The target is a DUF4265 domain-containing protein from Burkholderiaceae.

Target sequence: MVAVKHDDLSMAFDFVSCAAPMEHNAYVSLDTGKVYWTSDYNDTFDEEVPDDLETSDRYLAIPHKNELGLGRSLALQFVAQELPECRDQVEEFFRRQGAYARLKDLLERKGILELWYSFEADSAERALRQWCAESGLEILES

Starting binder: LEELYREVKELRDEVIAITKRHLPENSMDDMQGEAYETAMALFRLARAVSRLLTAVEEEIARRQ

This is the structural model for those sequences.
Amino acid sequence: MVAVKHDDLSMAFDFVSCAAPMEHNAYVSLDTGKVYWTSDYNDTFDEEVPDDLETSDRYLAIPHKNELGLGRSLALQFVAQELPECRDQVEEFFRRQGAYARLKDLLERKGILELWYSFEADSAERALRQWCAESGLEILES
Amino acid sequence: LEELYREVKELRDEVIAITKRHLPENSMDDMQGEAYETAMALFRLARAVSRLLTAVEEEIARRQ
């Protein structure tokens, strides 16, 4: 079982999840616990990036938030709990691009945007820790 | 030293939270280049800060 620092993992997850799926990637070495970041836009985040990140079974890809149910389904879960009268409106947002911008505008007008940010952050933390447990990663709390 | 560590860590965490909340949610075609490059610079900064915080953690432990 390899150990990974919590903050390294959390930052990499945020990096992967802030772009569309597959546009940003990050990998954990199962031998060292080191985290590597890659981007389709050729940004350089690490000086020595292994050639075989995508093909070797010695690296584990950090999932996008959508793979962990933290996208549309999480937003609809929140709305069902806190703003059920707007459920159809929010479902419509997700039929087009820009759904989260429209969602955030709505939640701000309803005075619950900060509640959404807390809900999203707590949900992401739980999901990421569950993914680590399922993947055999030990989290170092530093 | 421990107080400085906490302050720096909290600032780094706030910067990341703000950055990801204000990034466009779509592909590069929807992003303004300057906003995207600024966000990427902030992620690079946050990683560098995390490396420094690791060194500070080690120094704090050594003094304990």
């Amino acid at each position: 079982m390899v150990a990974v620092k919590h903050d390294d993992l959390s930052m990499a997850f945020d990096f992967v999840s802030c772009a569309a799926p597959m546009e940003h990637n990050a990998y954990v070495s199962l031998d060292t616990g080191k985290v590597y970041w890659t981007s389709d836009y050729n940004d350089t985040f690490d000086e020595e990036v292994p050639d075989d990140l995508e093909t070797s079974d010695r690296y584990l890809a950090i999932p996008h938030k959508n793979e962990l149910g933290l996208g549309r389904s999480l937003a609809l879960q929140f709305v069902a709990q806190e703003l059920p009268e707007c459920r159809d409106q929010v479902e419509e947002f997700f039929r087009r691009q820009g759904a989260y911008a429209r969602l955030k505008d709505l939640l701000e007008r309803k005075g619950i945007l900060e509640l959404w940010y807390s809900f999203e952050a707590d949900s992401a933390e739980r999901a990421l820790r569950q993914w680590c447990a399922e993947s055999g990663l030990e989290i170092l709390e530093s | 030293l421990e107080e400085l560590y906490r302050e720096v860590k909290e600032l780094r965490d706030e910067v990341i939270a703000i950055t990801k909340r204000h990034l466009p949610e779509n592909s590069m075609d929807d992003m303004q280049g300057e906003a995207y490059e600024t966000a990427m610079a902030l992620f690079r900064l946050a990683r560098a800060v995390s490396r420094l915080l690791t060194a500070v953690e080690e120094e704090i432990a050594r003094r304990q």

All structures and binding changes described here are a computer model's predictions, not measurements.

What does T54D do in the binder's second helix, where the threonine hydrogen-bonds to target K5? Predicted affinity increases, and this becomes the working design. The aspartate forms a salt bridge with K5, which in this setting probably outweighs its closeness to the target's negative D8.

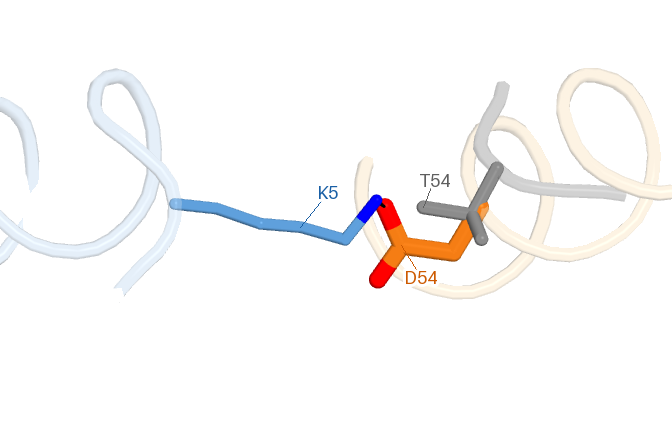
T54D beside target K5, with the old side chain in gray, the new one in orange and target residues in blue. Dashes in these pictures mark polar contacts in a single prediction; the discussion ignores those that don't recur across predictions.

How do F43L, D54P and E57D fare together? Binder F43 lies against target D14, F15, C18 and W37, while D54 and E57 both pair with target K5. Computed binding goes down sharply, so the working design stands. L43 reaches only F15, and both bridges to K5 vanish. The smaller side chains and a helix-straining proline could each contribute.

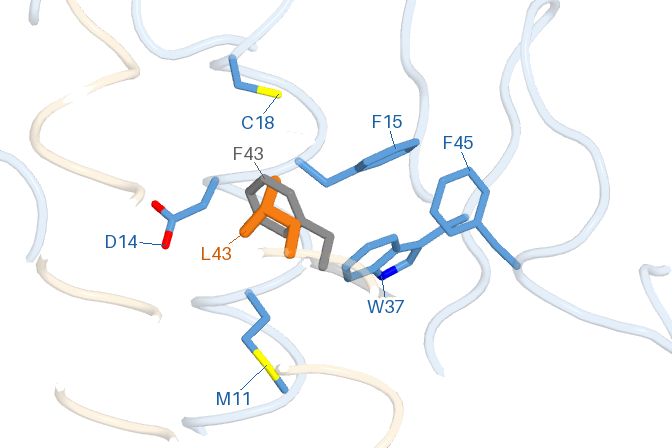
F43L with target M11, D14, F15, C18, W37 and F45.

The next round brings P24R, D30E and R47Y: what follows? Binder P24 and D30 have no steady partners, whereas R47 touches target W37, hydrogen-bonds to the V35 backbone and pairs with D46. Predicted affinity increases, and all three replacements are kept. In a shifted pose, R24 rests on target Y117 and makes a backbone hydrogen bond with K104, E30 reaches G98, and Y47 meets W37, F45 and D46. Engaging idle positions may help, though no single replacement can be credited.

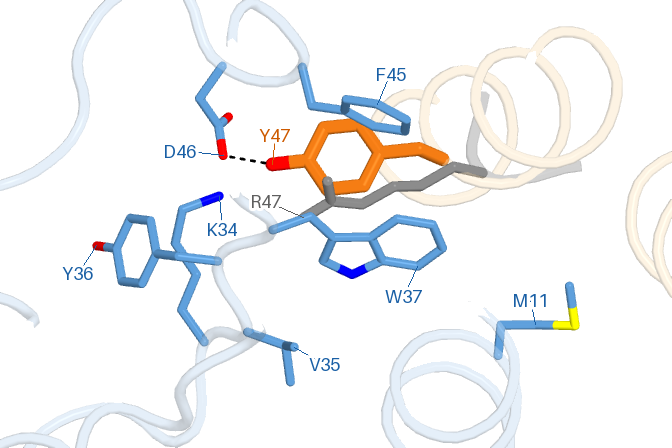
R47Y with target residues including V35, W37, F45 and D46.

What about K20E with F43Y? Binder K20 hydrogen-bonds to target S10 and pairs with D14, and F43 now nestles among target M11, D14, F15, C18, W37 and F45. The result is a large decrease in predicted affinity, and neither is kept. E20 sets a negative charge beside D14, while Y43 hydrogen-bonds to the D14 backbone but loses M11 and F45. Charge repulsion and a hydroxyl in a largely nonpolar pocket are both plausible causes.

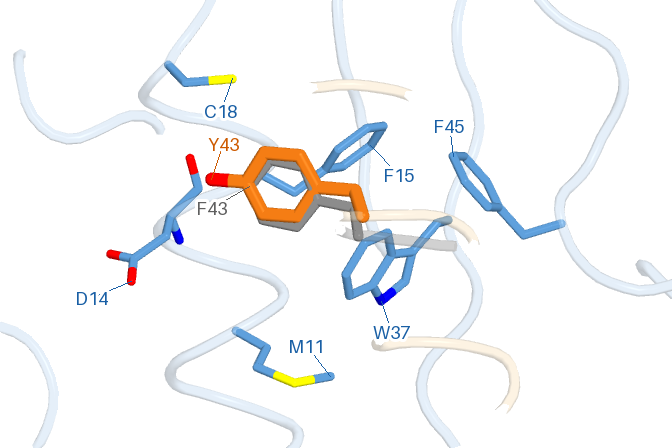
F43Y with target M11, D14, F15, C18, W37 and F45.

Where do K20R, R24I and E30M lead? The binder's original residues engage target S10 and D14, K104 and Y117, and G98, respectively. Computed binding goes down, and the set is dropped. R20 preserves the lysine's interactions, but I24 retains only Y117 and M30 finds no lasting partner. That suggests the cost lies at 24 or 30, without settling it.

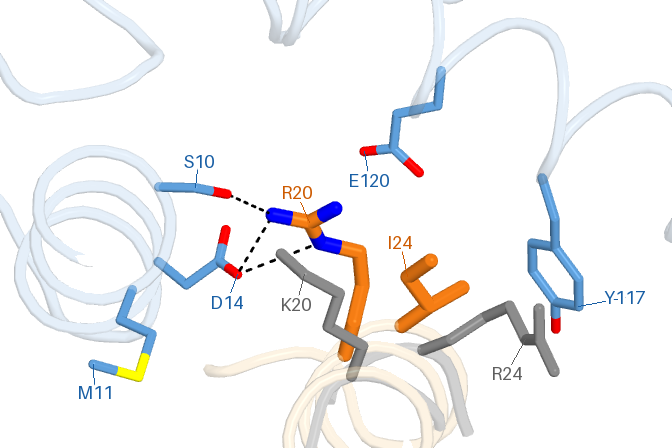
K20R and R24I with target S10, M11, D14, Y117 and E120.

How does the complex respond to F43R, S50R and D54A? Binder F43 fills its pocket, S50 grazes target D8, and D54 pairs with target K5. Predicted affinity decreases steeply, and the working design is unchanged. The model cannot place this binder with confidence, so its contacts are unknown. A charge forced into the phenylalanine's pocket is one reasonable suspect.

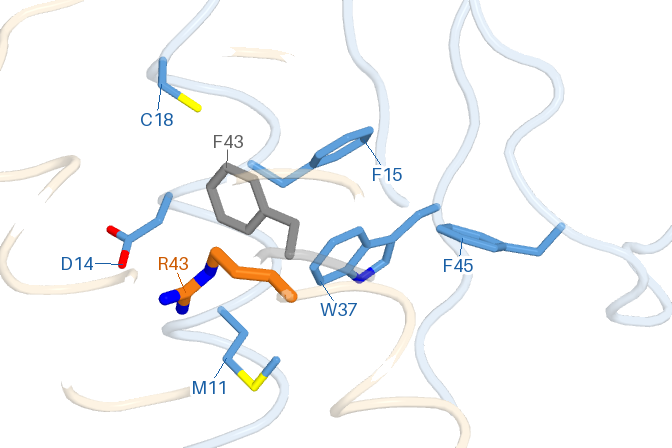
F43R with target M11, D14, F15, C18, W37 and F45.

What comes of R12K in the first helix, where the arginine lies on target D7, hydrogen-bonds to its backbone and pairs with D8? Computed binding holds about level, and arginine stays. Lysine keeps the D8 bridge but leaves D7 and approaches the target's positive K5. The arginine's hold on D7 therefore seems dispensable.

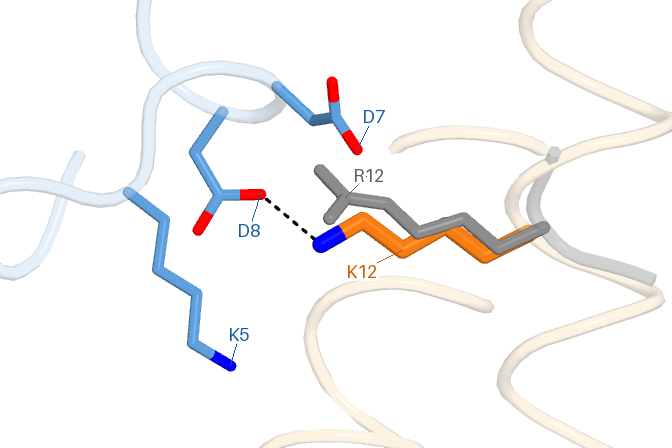
R12K with target K5, D7 and D8.

What happens with K20V, D29S and R44Y? Binder K20 bonds with target S10 and D14, D29 leans on target Y100, and R44 on target F45. Predicted affinity decreases, so these are set aside. The pose moves, and Y44 spreads over target F15, W37, Y41 and F45 with a hydrogen bond to S39. However, V20 merely rests against D14 and S29 only brushes Q97. The lost polar bonds at 20 may outweigh the tyrosine's wider contact.

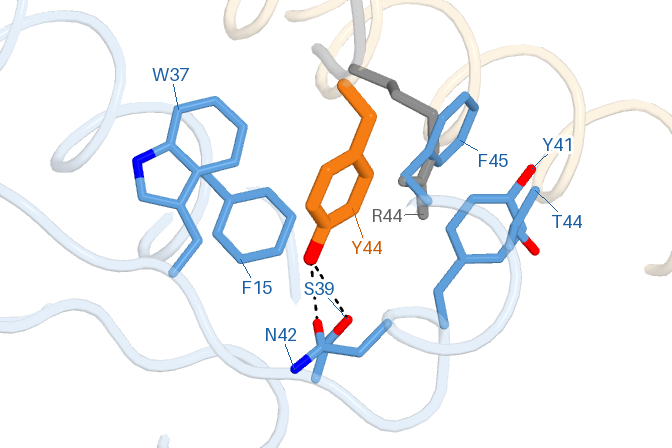
R44Y with target residues including F15, W37, S39, Y41 and F45.

And R12P, which replaces the binder arginine touching target D7 and D8? Computed binding goes down a long way, and the replacement is rejected. P12 has no steady contact, and distant interactions disappear too, including that of binder F43 with target F45. Proline lacks the backbone NH a helix relies on, so distortion probably matters more than the missing arginine.

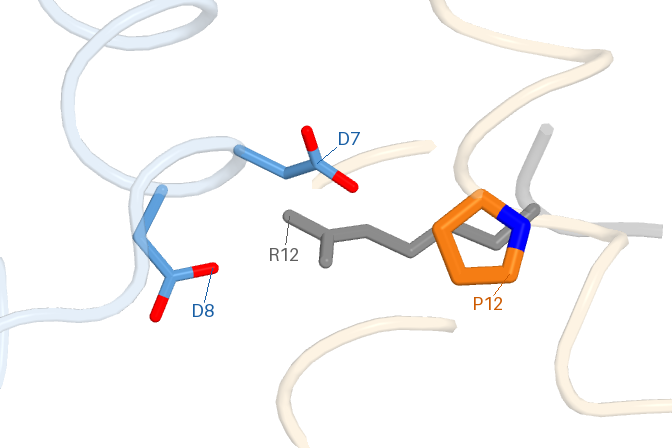
R12P with target D7 and D8.

What is the effect of R12Q with D29E, given that binder R12 engages target D7 and D8 and binder D29 touches target Y100? This round increases predicted affinity, and both enter the working design. Q12 hardly reaches either aspartate, but binder K9 now pairs with D7. The longer E29 keeps Y100 and adds a salt bridge to target K65, despite nearing E120. That extra reach is an appealing explanation, although the two replacements are not tested apart.

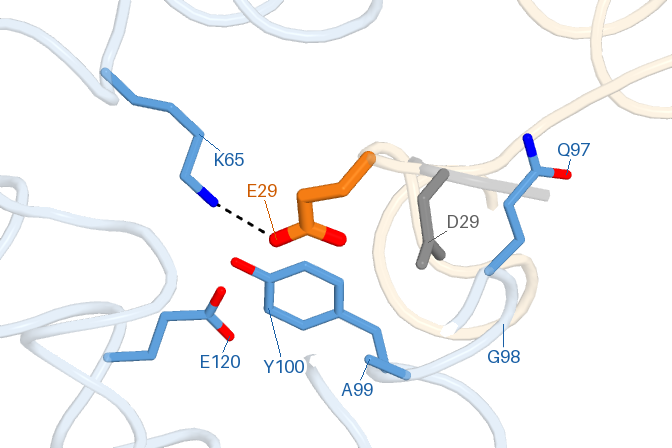
D29E with target residues including K65, Y100 and E120.

How does T19G fare, at a binder threonine that sits against target M11? Computed binding goes down, and threonine remains. Glycine offers M11 nothing, and binder K20 loses touch with it as well. Both the uncovered nonpolar surface and glycine's tendency to loosen helices could be responsible.

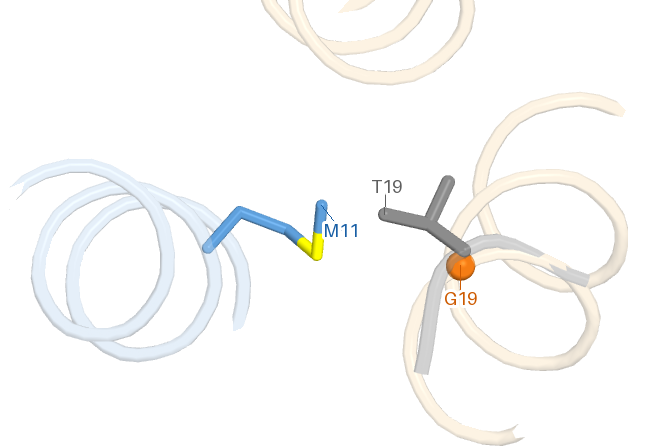
T19G with target M11.

What does L53K bring, where the binder's leucine only skims target K5? Predicted affinity is essentially unchanged, and leucine is retained. The lysine puts like charges near each other, and binder K9 loses its bridge to target D7. Perhaps a flexible side chain at the interface's rim can accommodate such a mismatch.

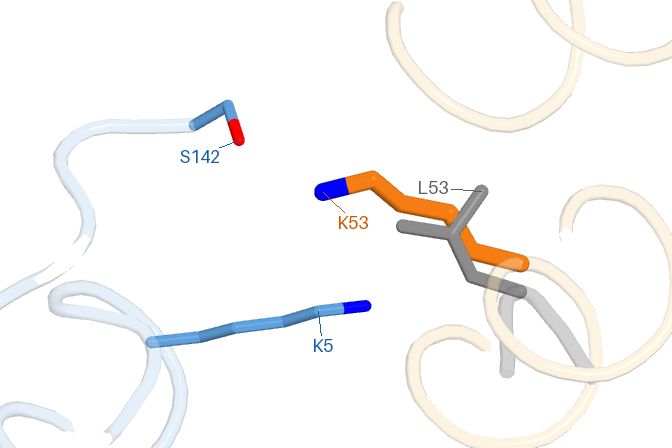
L53K with target K5 and S142.

How do M31L, Y47L and A48S work out? Binder M31 scarcely meets target C18, Y47 lies on target W37 and F45, and A48 has no regular partner. Computed binding goes up, and the working design takes all three. L31 settles against C18, L47 keeps W37 alone, and S48 stays out of contact. Binder R51 also gains target K34 and a hydrogen bond to the V35 backbone. The smaller residue at 47 may give R51 room, but the gain belongs to the group.

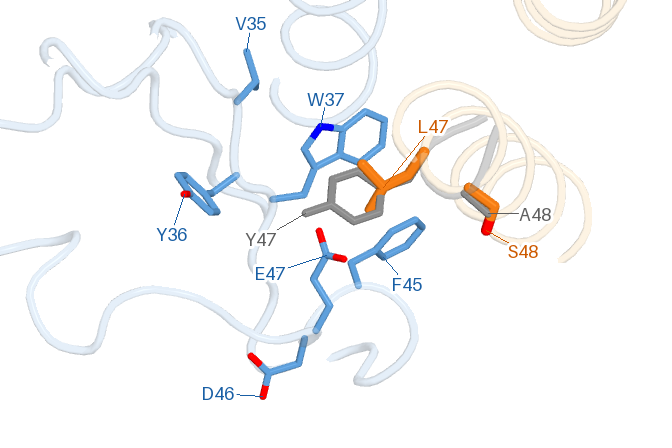
Y47L and A48S with target residues including V35, W37 and F45.

What follows from M28T, L47M and D54E? Binder M28 covers target D14, S17 and C18, L47 touches target W37, and D54 pairs with target K5. Predicted affinity decreases, and none is adopted. T28 abandons that patch, M47 trades W37 for F45, and E54 forms no salt bridge despite its charge. Binder E29 also parts from target K65, so the loop may depend on M28 as an anchor.

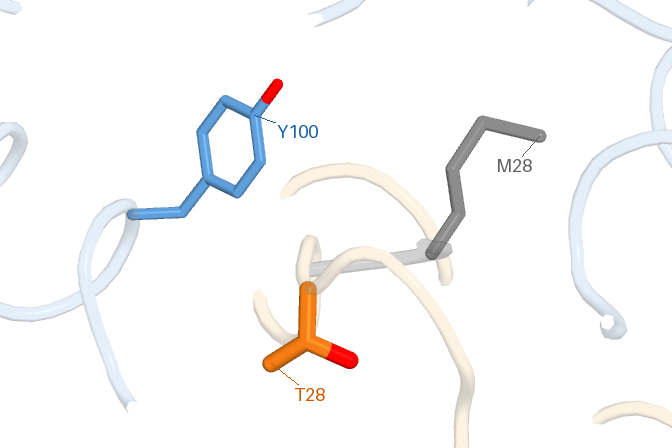
M28T near target Y100, with the old binder laid onto the new pose.

What do S27N, E30D and D54T change? Binder S27 hydrogen-bonds to target K104, E30 by now hydrogen-bonds to the target backbone from G98 to A101, and D54 pairs with target K5. Computed binding barely moves, and the working design carries on. N27 keeps K104 and adds A101, while D30 and T54 make only glancing contact. The contacts do not explain why these losses cost so little, and they caution against treating E30 or D54 as essential.

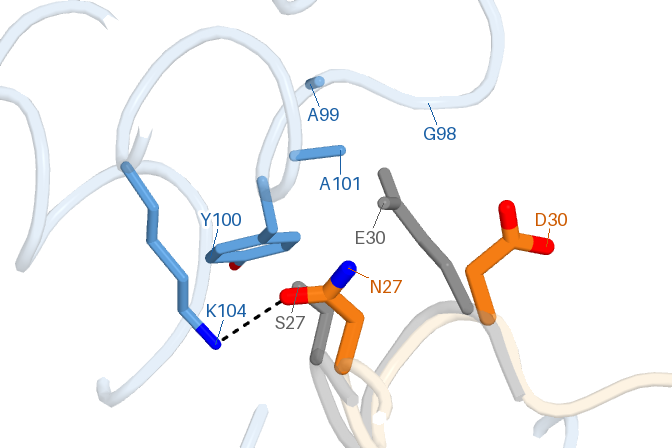
E30D and S27N with target G98, A99, Y100, A101 and K104.

What results from I16L with E25F, when binder I16 rests on target D7 and M11 and binder E25 just brushes target K104? There is a large decrease in predicted affinity, and both are discarded. L16 keeps the same partners, and F25 only grazes K104 and Y117. Binder S27 loses K104, however, and M28 loses target D14 and S17. A disturbed loop could be the cause, though the replaced residues' own contacts explain little.

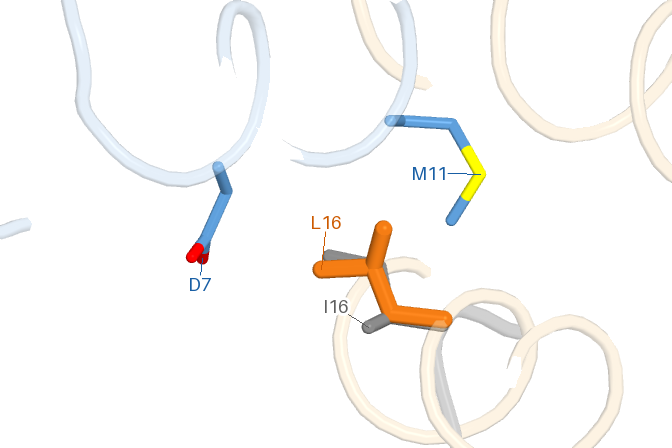
I16L with target D7 and M11.

The best design overall carries R12Q, P24R, D29E, D30E, M31L, R47L, A48S and T54D. Its predicted affinity is far above the starting binder's, and its interface is modelled with confidence.

Final binder: LEELYREVKELQDEVIAITKRHLRENSMEELQGEAYETAMALFRLALSVSRLLDAVEEEIARRQ

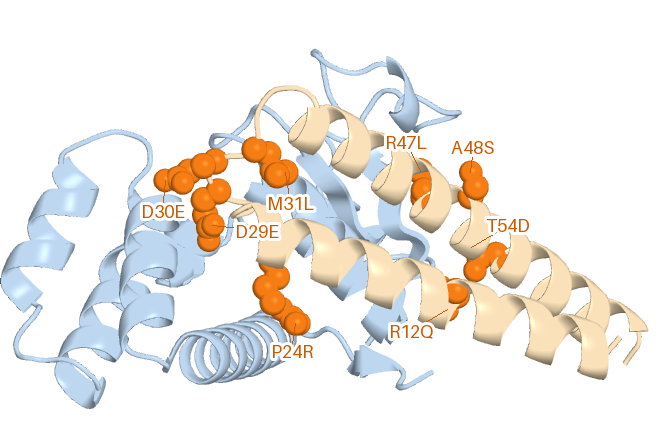
The final complex, with the target in pale blue, the binder in pale orange and side chains that differ from the start as orange spheres.

The predictions favor a largely nonpolar center. Binder F43 fills the pocket around target M11, F15, C18, W37 and F45, and every alternative tried there, always alongside other replacements, comes with a large computed loss. Around it, they favor side chains able to cover the target's surface: I16 and T19 on target M11, M28 and L31 on target C18, and L47 on target W37.

At the edges, the favored binder has a positive residue at 20 for target D14, arginine at 24 for target K104 and Y117, and glutamate at 29 to reach target K65. Binder D54 and E57 complement target K5, and E30 meets the target backbone near G98, though 30 and 54 show some tolerance. Binder position 12 does not need a charge, and 53 accepts one. The predictions argue against proline or glycine at the helix positions tested, a negative charge facing target D14, and replacements that pull the binder's loop off the target.